# Shaping a nanobody against a SmpA/OmlA family protein

Let's begin with a tyrosine on one of the target's strands, offering a ring to lean against and a hydroxyl for hydrogen bonding. It belongs to a SmpA/OmlA family protein from Bradyrhizobium erythrophlei, and our binder is a nanobody. Every structure and outcome here is computed, with no affinity measurement behind it.

The target: MVLACVPGNARATCGVTRASYAALQMLMAYSDVVKTLGCEGEHIFDRKDDPSMVSYEYMWDGAAPRSSVSLVFGNGKLMSMSQYNLD

The starting nanobody: QVQLVESGGGLVQTGDSLRLSCAASGRTFSYLAMGWFRQAPGKERELVAAIDRFGDSTYYADFAKGRFTISRDNAKNMLYLRMSSLKPEDTAVYYCAAKGSFENPSDTGPVYYWGQGTQVTVSS

A model of the two together, with the target as the first chain:
Amino acid sequence: MVLACVPGNARATCGVTRASYAALQMLMAYSDVVKTLGCEGEHIFDRKDDPSMVSYEYMWDGAAPRSSVSLVFGNGKLMSMSQYNLD
Amino acid sequence: QVQLVESGGGLVQTGDSLRLSCAASGRTFSYLAMGWFRQAPGKERELVAAIDRFGDSTYYADFAKGRFTISRDNAKNMLYLRMSSLKPEDTAVYYCAAKGSFENPSDTGPVYYWGQGTQVTVSS
């Protein structure tokens, strides 16, 4: 009987899957996105040059090697989603 | 917050090579697309080269193709520009720049962070 491997493999501790990415919906709050993806994102940049729309960008590593997700929130709501190389 | 500091500029002669470095502070460098821009006196700042967050895709302005190489080392928070076959028209201040999550490095979209610049002067 061979047990499954082990911490320290090539995968990130938290990595977004295609399935969890597909479960995201526009207008979700950041806290709901974190619940859906299972981990916090990395805060990348705030854009406040439009007083009617304050936007925040967060990024996650994906589960696949060299994969990522970028989410932009406008006034606290998910407004833009993009991904690179999710499996 | 990311701070970017360029180094490696200087006075060189036509035909010389030069390697510019950009040291980034902050924990988010590996998430950012990066680029080098330059500005000669009296001219608009222009893109020289860009690279995605993983180093999978690169872009070069026409004047840089075949002479310049952009690269990055995410473990060390470093961006590089190797310049060869330098010409007097390459004389400019060179700026390190960090862009958002956009995966197309040729896009001239908003730059989030600029370095202070390093002068490159190429004499005849």
């Amino acid at each position: 009987m061979v047990l499954a491997c082990v911490p320290g493999n090539a995968r990130a501790t938290c990595g977004v899957t295609r399935a969890s990415y597909a479960a995201l919906q526009m207008l979700m709050a950041y806290s709901d996105v974190v619940k859906t993806l299972g981990c916090e994102g990395e805060h990348i940049f705030d854009r406040k040059d439009d007083p009617s729309m304050v936007s925040y960008e967060y990024m996650w590593d994906g589960a696949a090697p060299r994969s990522s997700v970028s989410l932009v929130f406008g006034n606290g709501k998910l407004m833009s989603m993009s991904q690179y190389n999710l499996d | 917050q990311v701070q970017l500091v360029e180094s490696g500029g200087g006075l060189v002669q036509t035909g010389d090579s030069l390697r510019l470095s950009c040291a980034a502070s902050g924990r988010t460098f590996s998430y950012l697309a990066m680029g080098w821009f330059r500005q000669a006196p009296g001219k608009e700042r222009e893109l020289v080269a860009a690279i995605d967050r993983f180093g999978d895709s690169t872009y070069y302005a026409d004047f840089a193709k075949g002479r310049f190489t952009i690269s990055r080392d995410n473990a060390k928070n470093m961006l590089y520009l190797r310049m060869s076959s330098l010409k007097p028209e390459d004389t400019a201040v060179y700026y390190c720049a960090a862009k958002g999550s956009f995966e197309n490095p040729s896009d001239t979209g908003p730059v989030y962070y600029w370095g202070q610049g390093t002068q490159v002067t190429v004499s005849s």

Numbering runs sequentially along each chain, without an antibody scheme. At the start, the binder's CDR1 loop covers target Glu42, Ile44 and Met59. CDR2 reaches target Asp61, Arg66 and our tyrosine, Tyr84, while CDR3 meets target Ile44, Phe45 and Glu57. Each mutant is made from the best design so far, the parent, and compared with it.

## 1. Y31R+L32E

In CDR1, Tyr31 rests against target Glu42, Ile44 and Met59, and Leu32 grazes Ile44. With both replaced by charged residues, predicted binding is far weaker. No reliable pose emerges, but charges plausibly suit the greasy isoleucine and methionine poorly.

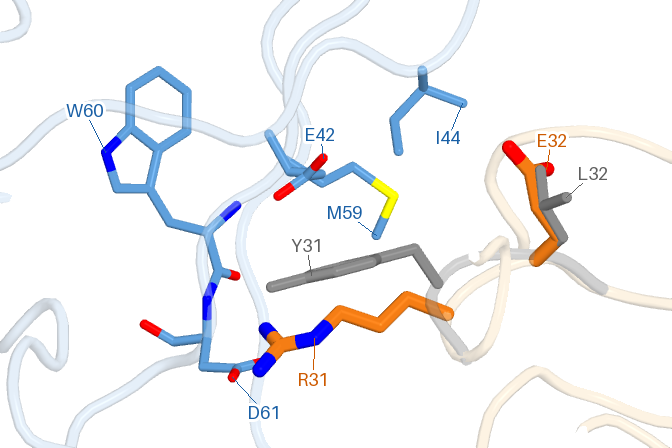
Y31R+L32E laid onto the parent's pose, with old side chains gray, new ones orange, and target residues including Glu42, Ile44 and Met59 blue. Throughout, dashed lines are the polar contacts of just the one model drawn; only those that persist from model to model count as bonds in the text.

## 2. G55Y+Y113R

Gly55 in CDR2 has no lasting contact, while Tyr113 in CDR3 leans on target Phe45. The result is a large predicted loss, and the binder's placement is uncertain. Removing an aromatic pairing could be responsible, as could losing glycine's flexibility.

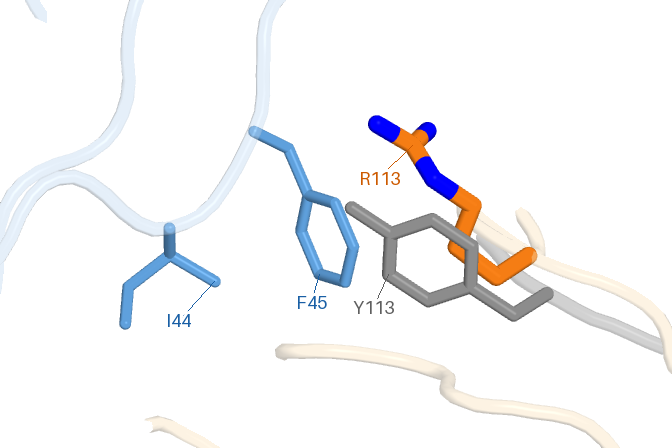
Y113R beside target Ile44 and Phe45.

## 3. D56N+Y112F

Asp56 in CDR2 forms a salt bridge with target Arg66 and a hydrogen bond with Tyr84. Tyr112 in CDR3 lies against target Ile44 and Phe45 and hydrogen-bonds to Glu57. This mutant comes out far behind in the prediction, without a dependable pose. Both replacements roughly preserve shape, which suggests that the charge, the hydroxyl or both matter.

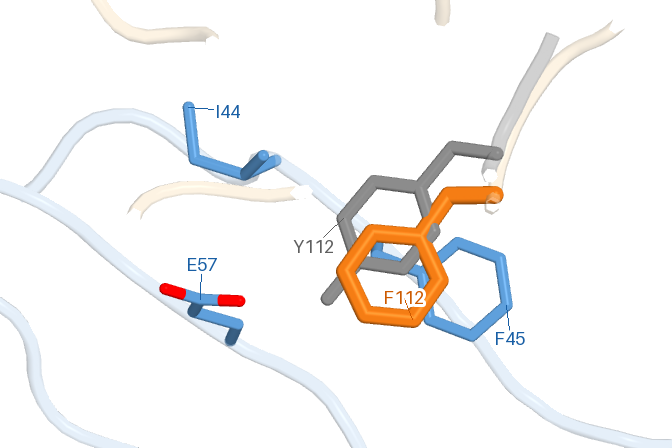
Y112F with target Ile44, Phe45 and Glu57.

## 4. Y31E+L32Y

Back in CDR1, an acid replaces the ring covering target Glu42, Ile44 and Met59, and a ring replaces the leucine brushing Ile44. The pair is predicted to be very damaging, and the model settles on no clear arrangement. Glu31 may be repelled by target Glu42, and a tyrosine next door apparently cannot compensate.

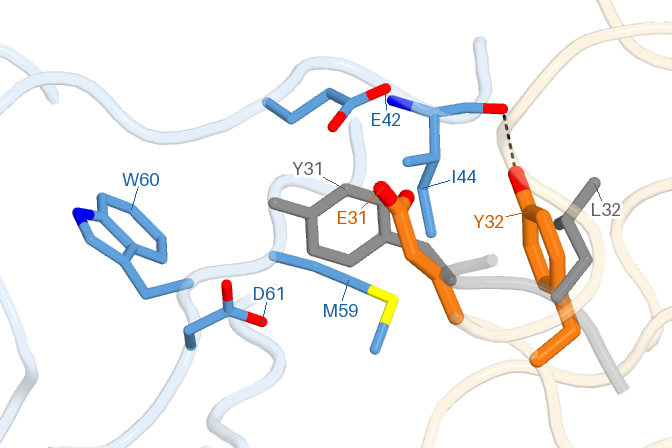
Y31E+L32Y near target Glu42, Ile44 and Met59.

## 5. K99R+S101F

Neither Lys99 nor Ser101, both in CDR3, touches the target consistently. With these replacements, predicted binding is stronger. Arg99 still has no regular partner, but Phe101 settles against target Ser70, Ser82, Gln83 and Tyr84. Binder Tyr31 also reaches target Asp61, while binder Phe54 leaves target Ser68. The ring probably helps by covering more strand surface, though we cannot separate the replacements. Both pass into the new parent.

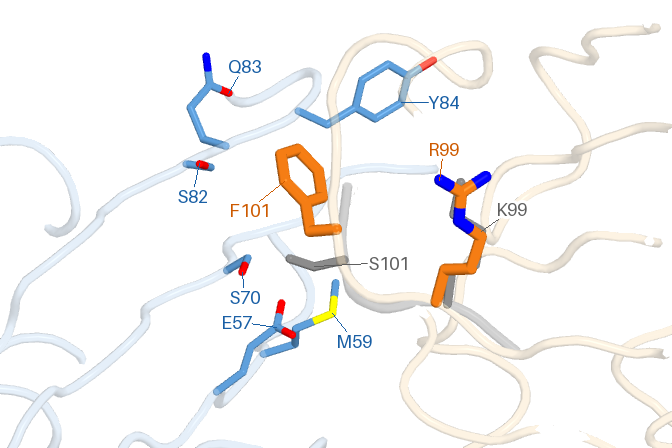
K99R+S101F with target Ser70, Ser82, Gln83 and Tyr84.

## 6. R27K+R53N

Arg27 in CDR1 makes a salt bridge with target Glu42. Arg53 in CDR2 makes one with target Asp61 and hydrogen-bonds to Ser68. The modelled interface deteriorates sharply. Lys27 only skims Glu42, and Asn53 only skims Ser68. New contacts, from binder Tyr31 to target Arg11 and binder Phe54 to target Ser68, do not make up the difference. The missing salt bridges are the likely cause, and notice that lysine loses its bridge despite keeping the charge.

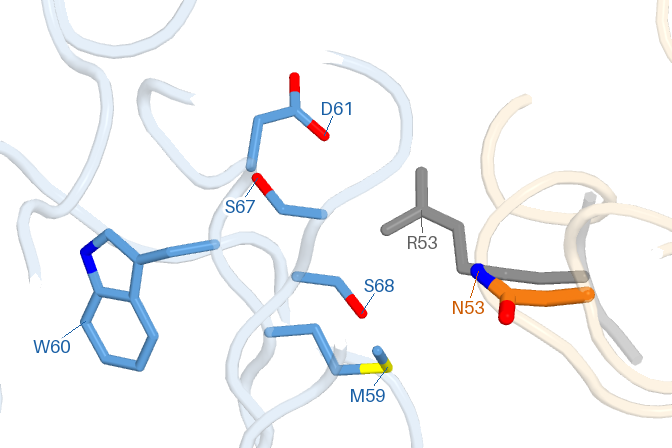
R53N beside target Asp61 and Ser68.

## 7. D56S+Y112H

Binder Asp56 holds target Arg66 and Tyr84, and binder Tyr112 spans target Ile44, Phe45 and Glu57. Replacing them brings a predicted loss. Ser56 hardly reaches Arg66, while His112 keeps Phe45 and the Glu57 hydrogen bond but gives up Ile44. At target Tyr84, binder Glu103 takes over from Phe54. Histidine may partly imitate tyrosine, which could limit the damage.

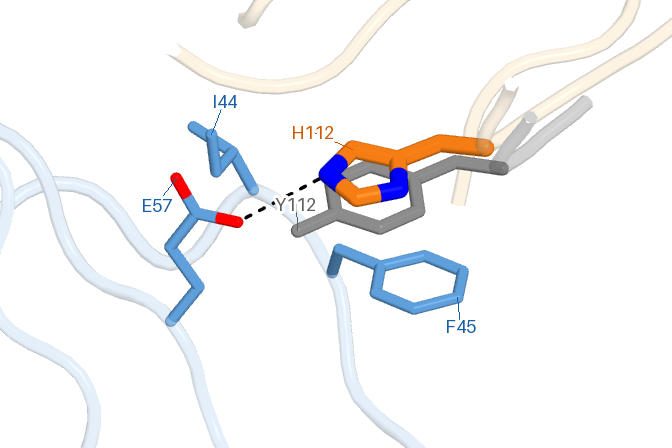
Y112H with target Ile44, Phe45 and Glu57.

## 8. F54Q+D56V

In CDR2, Phe54 lies across target Arg66, Ser67 and Tyr84, with a backbone hydrogen bond to Arg66. Its neighbour Asp56 engages the same arginine and tyrosine. Predicted binding is much weaker, and no pose can be trusted. Presumably the target's loop loses both its aromatic cover and its charge partner.

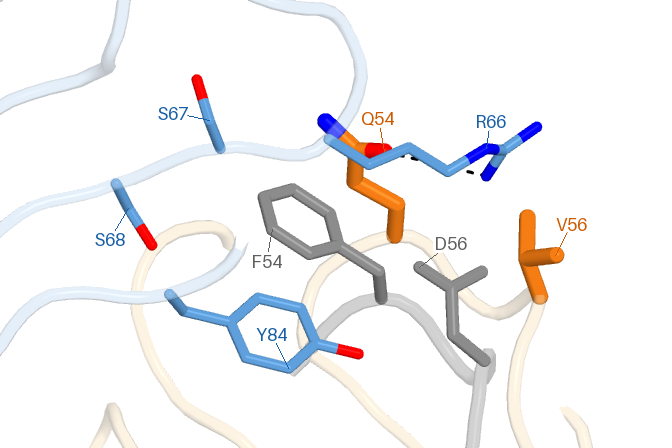
F54Q+D56V near target Arg66, Ser67 and Tyr84.

## 9. G100N+F101L

In CDR3, Gly100 just brushes target Glu57, and Phe101 covers target Ser70 and Ser82 through Tyr84. The mutant falls far behind in the prediction. Asn100 hydrogen-bonds to Glu57, and binder Tyr112 to target Arg47. But Leu101 retains only Tyr84, which loses its hydrogen bond to binder Asp56. The added polar contacts seem a poor exchange for the ring's coverage.

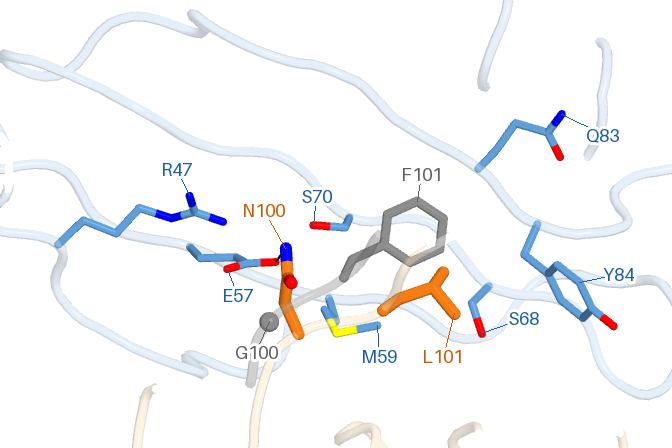
G100N+F101L with target Glu57, Ser70 and Tyr84.

## 10. T28Y+Y112V

Thr28 in CDR1 sits against target Glu42 and Ile44, and Tyr112 in CDR3 against target Ile44, Phe45 and Glu57. We get a large predicted loss, with no convincing placement. Tyrosine might crowd position 28, and valine cannot supply the hydrogen bond at 112.

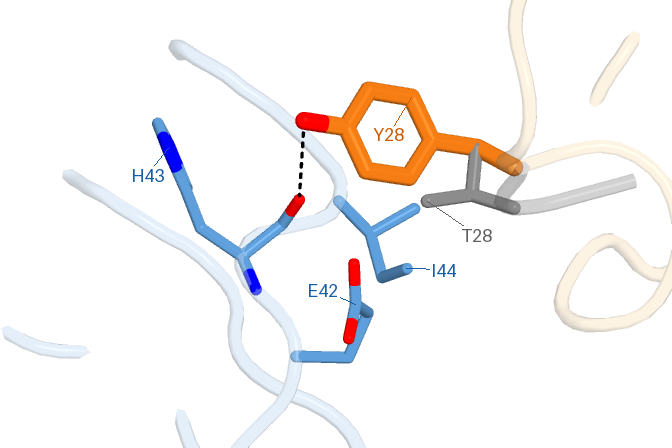
T28Y beside target Glu42, His43 and Ile44.

## 11. F101S+Y113F

Binder Phe101, on the target patch around Ser82 and Tyr84, returns to serine. Binder Tyr113, which touches target Phe45 and in this parent hydrogen-bonds to the Ile44 backbone, loses its hydroxyl. Predicted binding is weaker. Ser101 touches only target Met59, and Phe113 keeps Phe45 without the hydrogen bond. That fits a useful ring at 101, although either replacement could contribute.

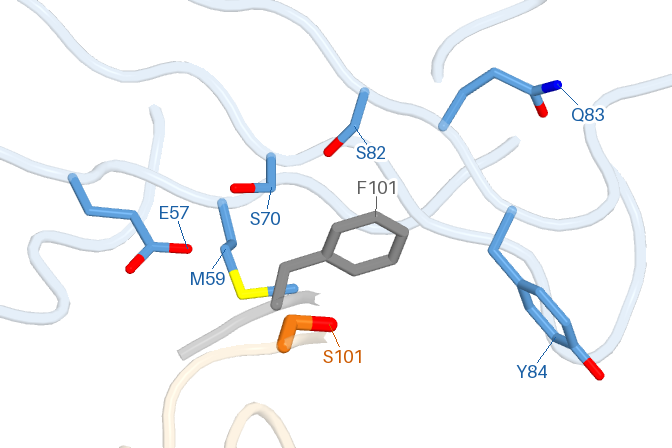
F101S with target Met59, Ser70, Ser82 and Tyr84.

## 12. Y31R+S106E

Binder Tyr31 now contacts target Glu42, Ile44, Met59 and Asp61, whereas Ser106 in CDR3 has no stable partner. The modelled interface deteriorates badly. Arg31 does bridge to both acids, but it lets go of Ile44. CDR2 also loosens, losing hydrogen bonds to target Arg66 and Tyr84 and contact with Ser67. Matching charges may not substitute for the ring's fit, though Glu106 could share the blame.

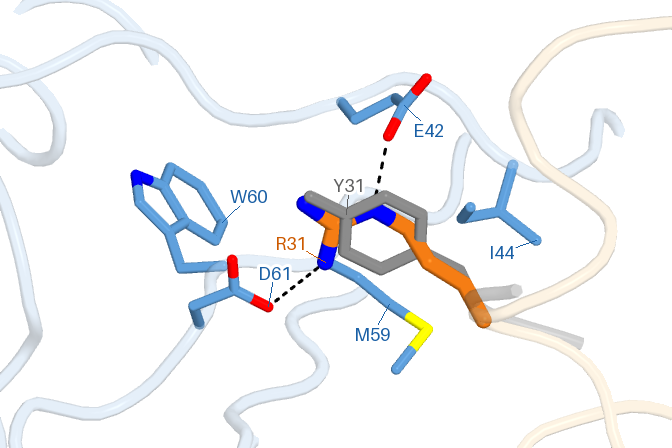
Y31R among target Glu42, Ile44, Met59 and Asp61.

## 13. Y31L+P110S

The same Tyr31, between the target's acids and hydrophobic residues, becomes leucine. Pro110 in CDR3, lightly touching target Arg47, becomes serine. This combination is predicted to be highly damaging. Leu31 keeps Glu42 and Ile44 but misses Met59 and Asp61, and Ser110 has no lasting contact. Binder Phe101 slips off target Tyr84, and binder Tyr112 off Ile44. Leucine may be too short, and losing proline may loosen CDR3.

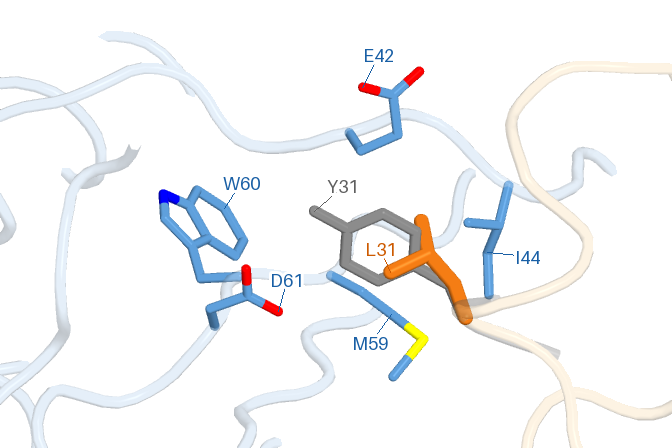
Y31L among target Glu42, Ile44, Met59 and Asp61.

## 14. F54E+Y113F

Binder Phe54 covers target Arg66, Ser67 and Tyr84, while binder Tyr113 meets target Phe45 and the Ile44 backbone. The predicted loss is large, leaving the pose unresolved. An acid near Arg66 sounds reasonable, but it probably cannot do the work of a flat ring, and the missing hydroxyl may add to the cost.

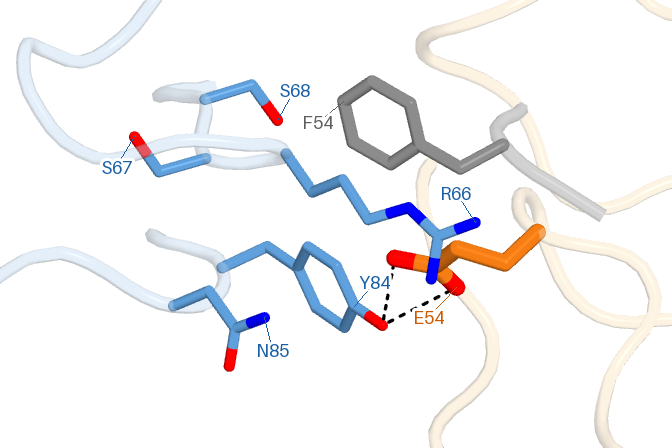
F54E near target Arg66, Ser67 and Tyr84.

## 15. G100R+D107N

Within CDR3, Gly100 makes glancing contact with target Glu57, and Asp107 has no regular partner. The mutant comes out ahead in the prediction. Arg100 lies along Glu57, forms a salt bridge with it and hydrogen-bonds to target Ser70, while Asn107 stays unengaged.

The neighbouring rings rearrange. Binder Phe101 trades target Ser70 and Ser82 for Ser68, and binder Phe102 gains Ser68 and Ser70. Binder Asp56 loses its hydrogen bond to target Tyr84. The new charge pair is a plausible explanation, though neither replacement is tested alone. This mutant becomes the parent.

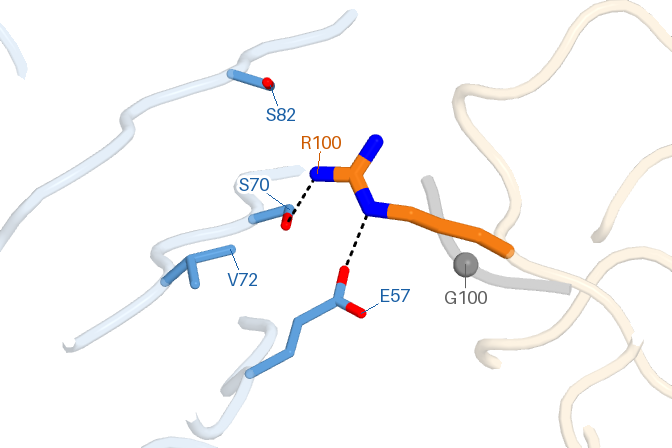
G100R with target Glu57, Ser70, Val72 and Ser82.

## 16. F101V+F102L

Binder Phe101 now touches target Met59, Ser68 and Tyr84, and binder Phe102 covers target Ser68, Ser70 and Ser82 through Tyr84. Predicted binding becomes far weaker. Neither smaller side chain holds on to the target. Binder Pro105 moves onto Tyr84, while binder Arg100 fits less closely against Glu57 and approaches the like-charged target Arg47. Hydrophobicity alone appears insufficient here.

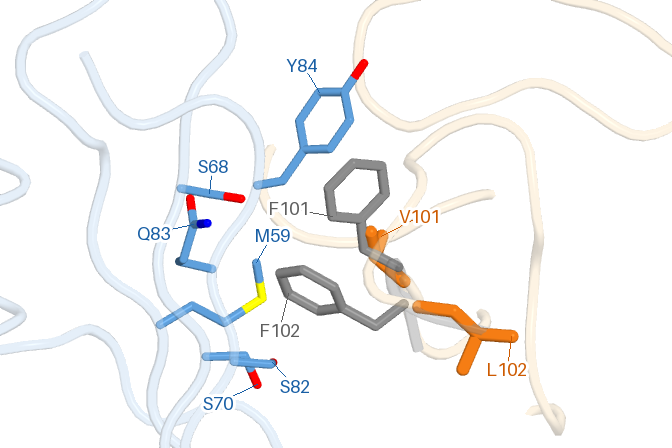
F101V+F102L with target Met59, Ser68, Ser70 and Tyr84.

## 17. F54Y+F101L

Phe54 in CDR2 rests on target Arg66, Ser67 and Tyr84, and Phe101 in CDR3 on target Met59, Ser68 and Tyr84. The modelled interface deteriorates greatly. Tyr54 keeps only Arg66, and Leu101 scarcely reaches Met59 and Ser68. Binder Arg53 and Phe102 lose interactions with Ser68, although binder Glu103 picks up Tyr84. An added hydroxyl, a missing ring or both may unsettle a closely fitted cluster.

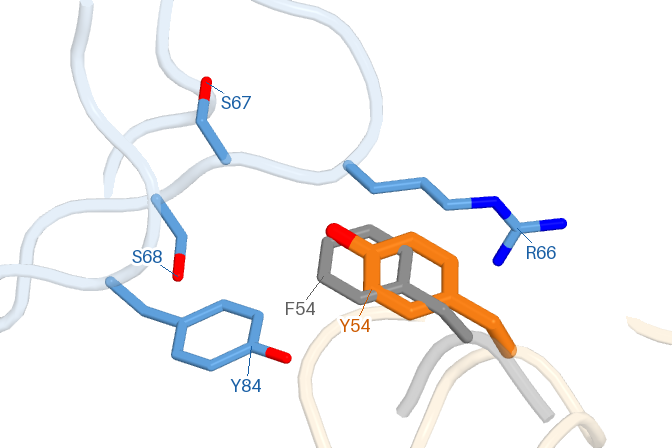
F54Y beside target Arg66, Ser67, Ser68 and Tyr84.

## 18. F101V+F102M

Binder Phe101 and Phe102 together stretch from target Met59 across the serines to Tyr84. Exchanging them for valine and methionine produces a large predicted loss. Val101 touches only Met59, and Met102 finds no lasting partner. Binder Tyr31 gains a hydrogen bond to target Asp61, while binder Phe54 leaves target Ser67. A long, flexible chain seemingly cannot reproduce a broad aromatic face.

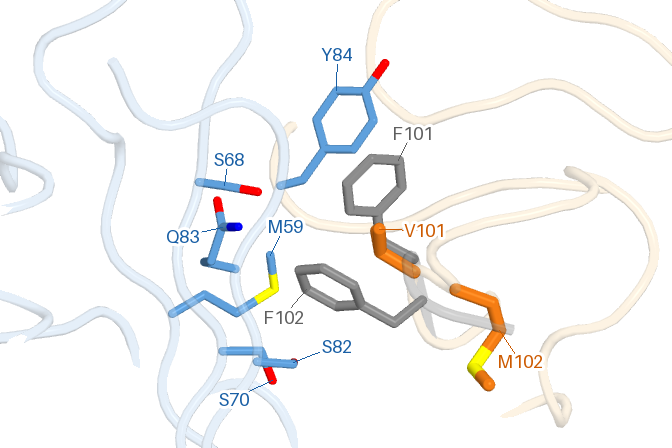
F101V+F102M with target Met59, Ser68, Ser82 and Tyr84.

## What this target wants

The best design is mutant 15, which carries K99R+G100R+S101F+D107N. Its predicted binding is far stronger than the starting nanobody's, and its interface is modelled with confidence.

Its sequence: QVQLVESGGGLVQTGDSLRLSCAASGRTFSYLAMGWFRQAPGKERELVAAIDRFGDSTYYADFAKGRFTISRDNAKNMLYLRMSSLKPEDTAVYYCAARRFFENPSNTGPVYYWGQGTQVTVSS

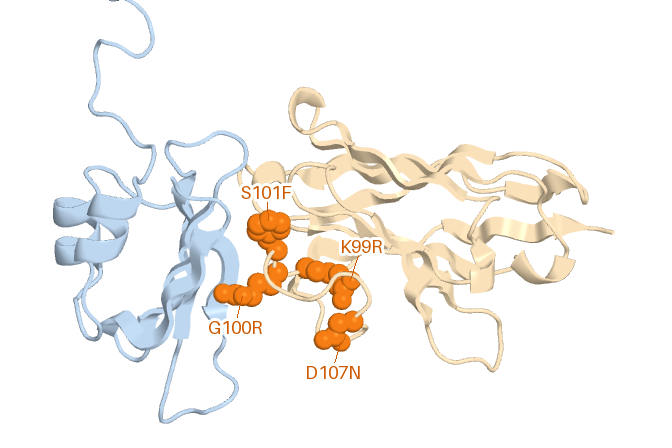
The whole final complex, with the target pale blue, the binder pale orange and the side chains of K99R+G100R+S101F+D107N as orange spheres.

The predictions favor aromatic rings over two regions. Around target Tyr84 and the nearby serines, they favor phenylalanine at binder positions 54, 101 and 102. Across target Ile44, Phe45 and Met59, they favor tyrosine at binder positions 31, 112 and 113, with a compact Thr28 alongside. Tyr112 and Tyr113 also supply hydrogen bonds, to target Glu57 and the Ile44 backbone respectively.

Around those rings, they favor matched charges: binder Arg27, Arg53 and Arg100 face target Glu42, Asp61 and Glu57, and binder Asp56 faces target Arg66. The contacts do not explain any role for binder Arg99 or Asn107.

Because the replacements come in pairs, each preference remains an inference. Still, the predictions argue against exchanging these rings for charged or aliphatic side chains, giving up the salt bridges, or assuming that a swap between tyrosine and phenylalanine is harmless.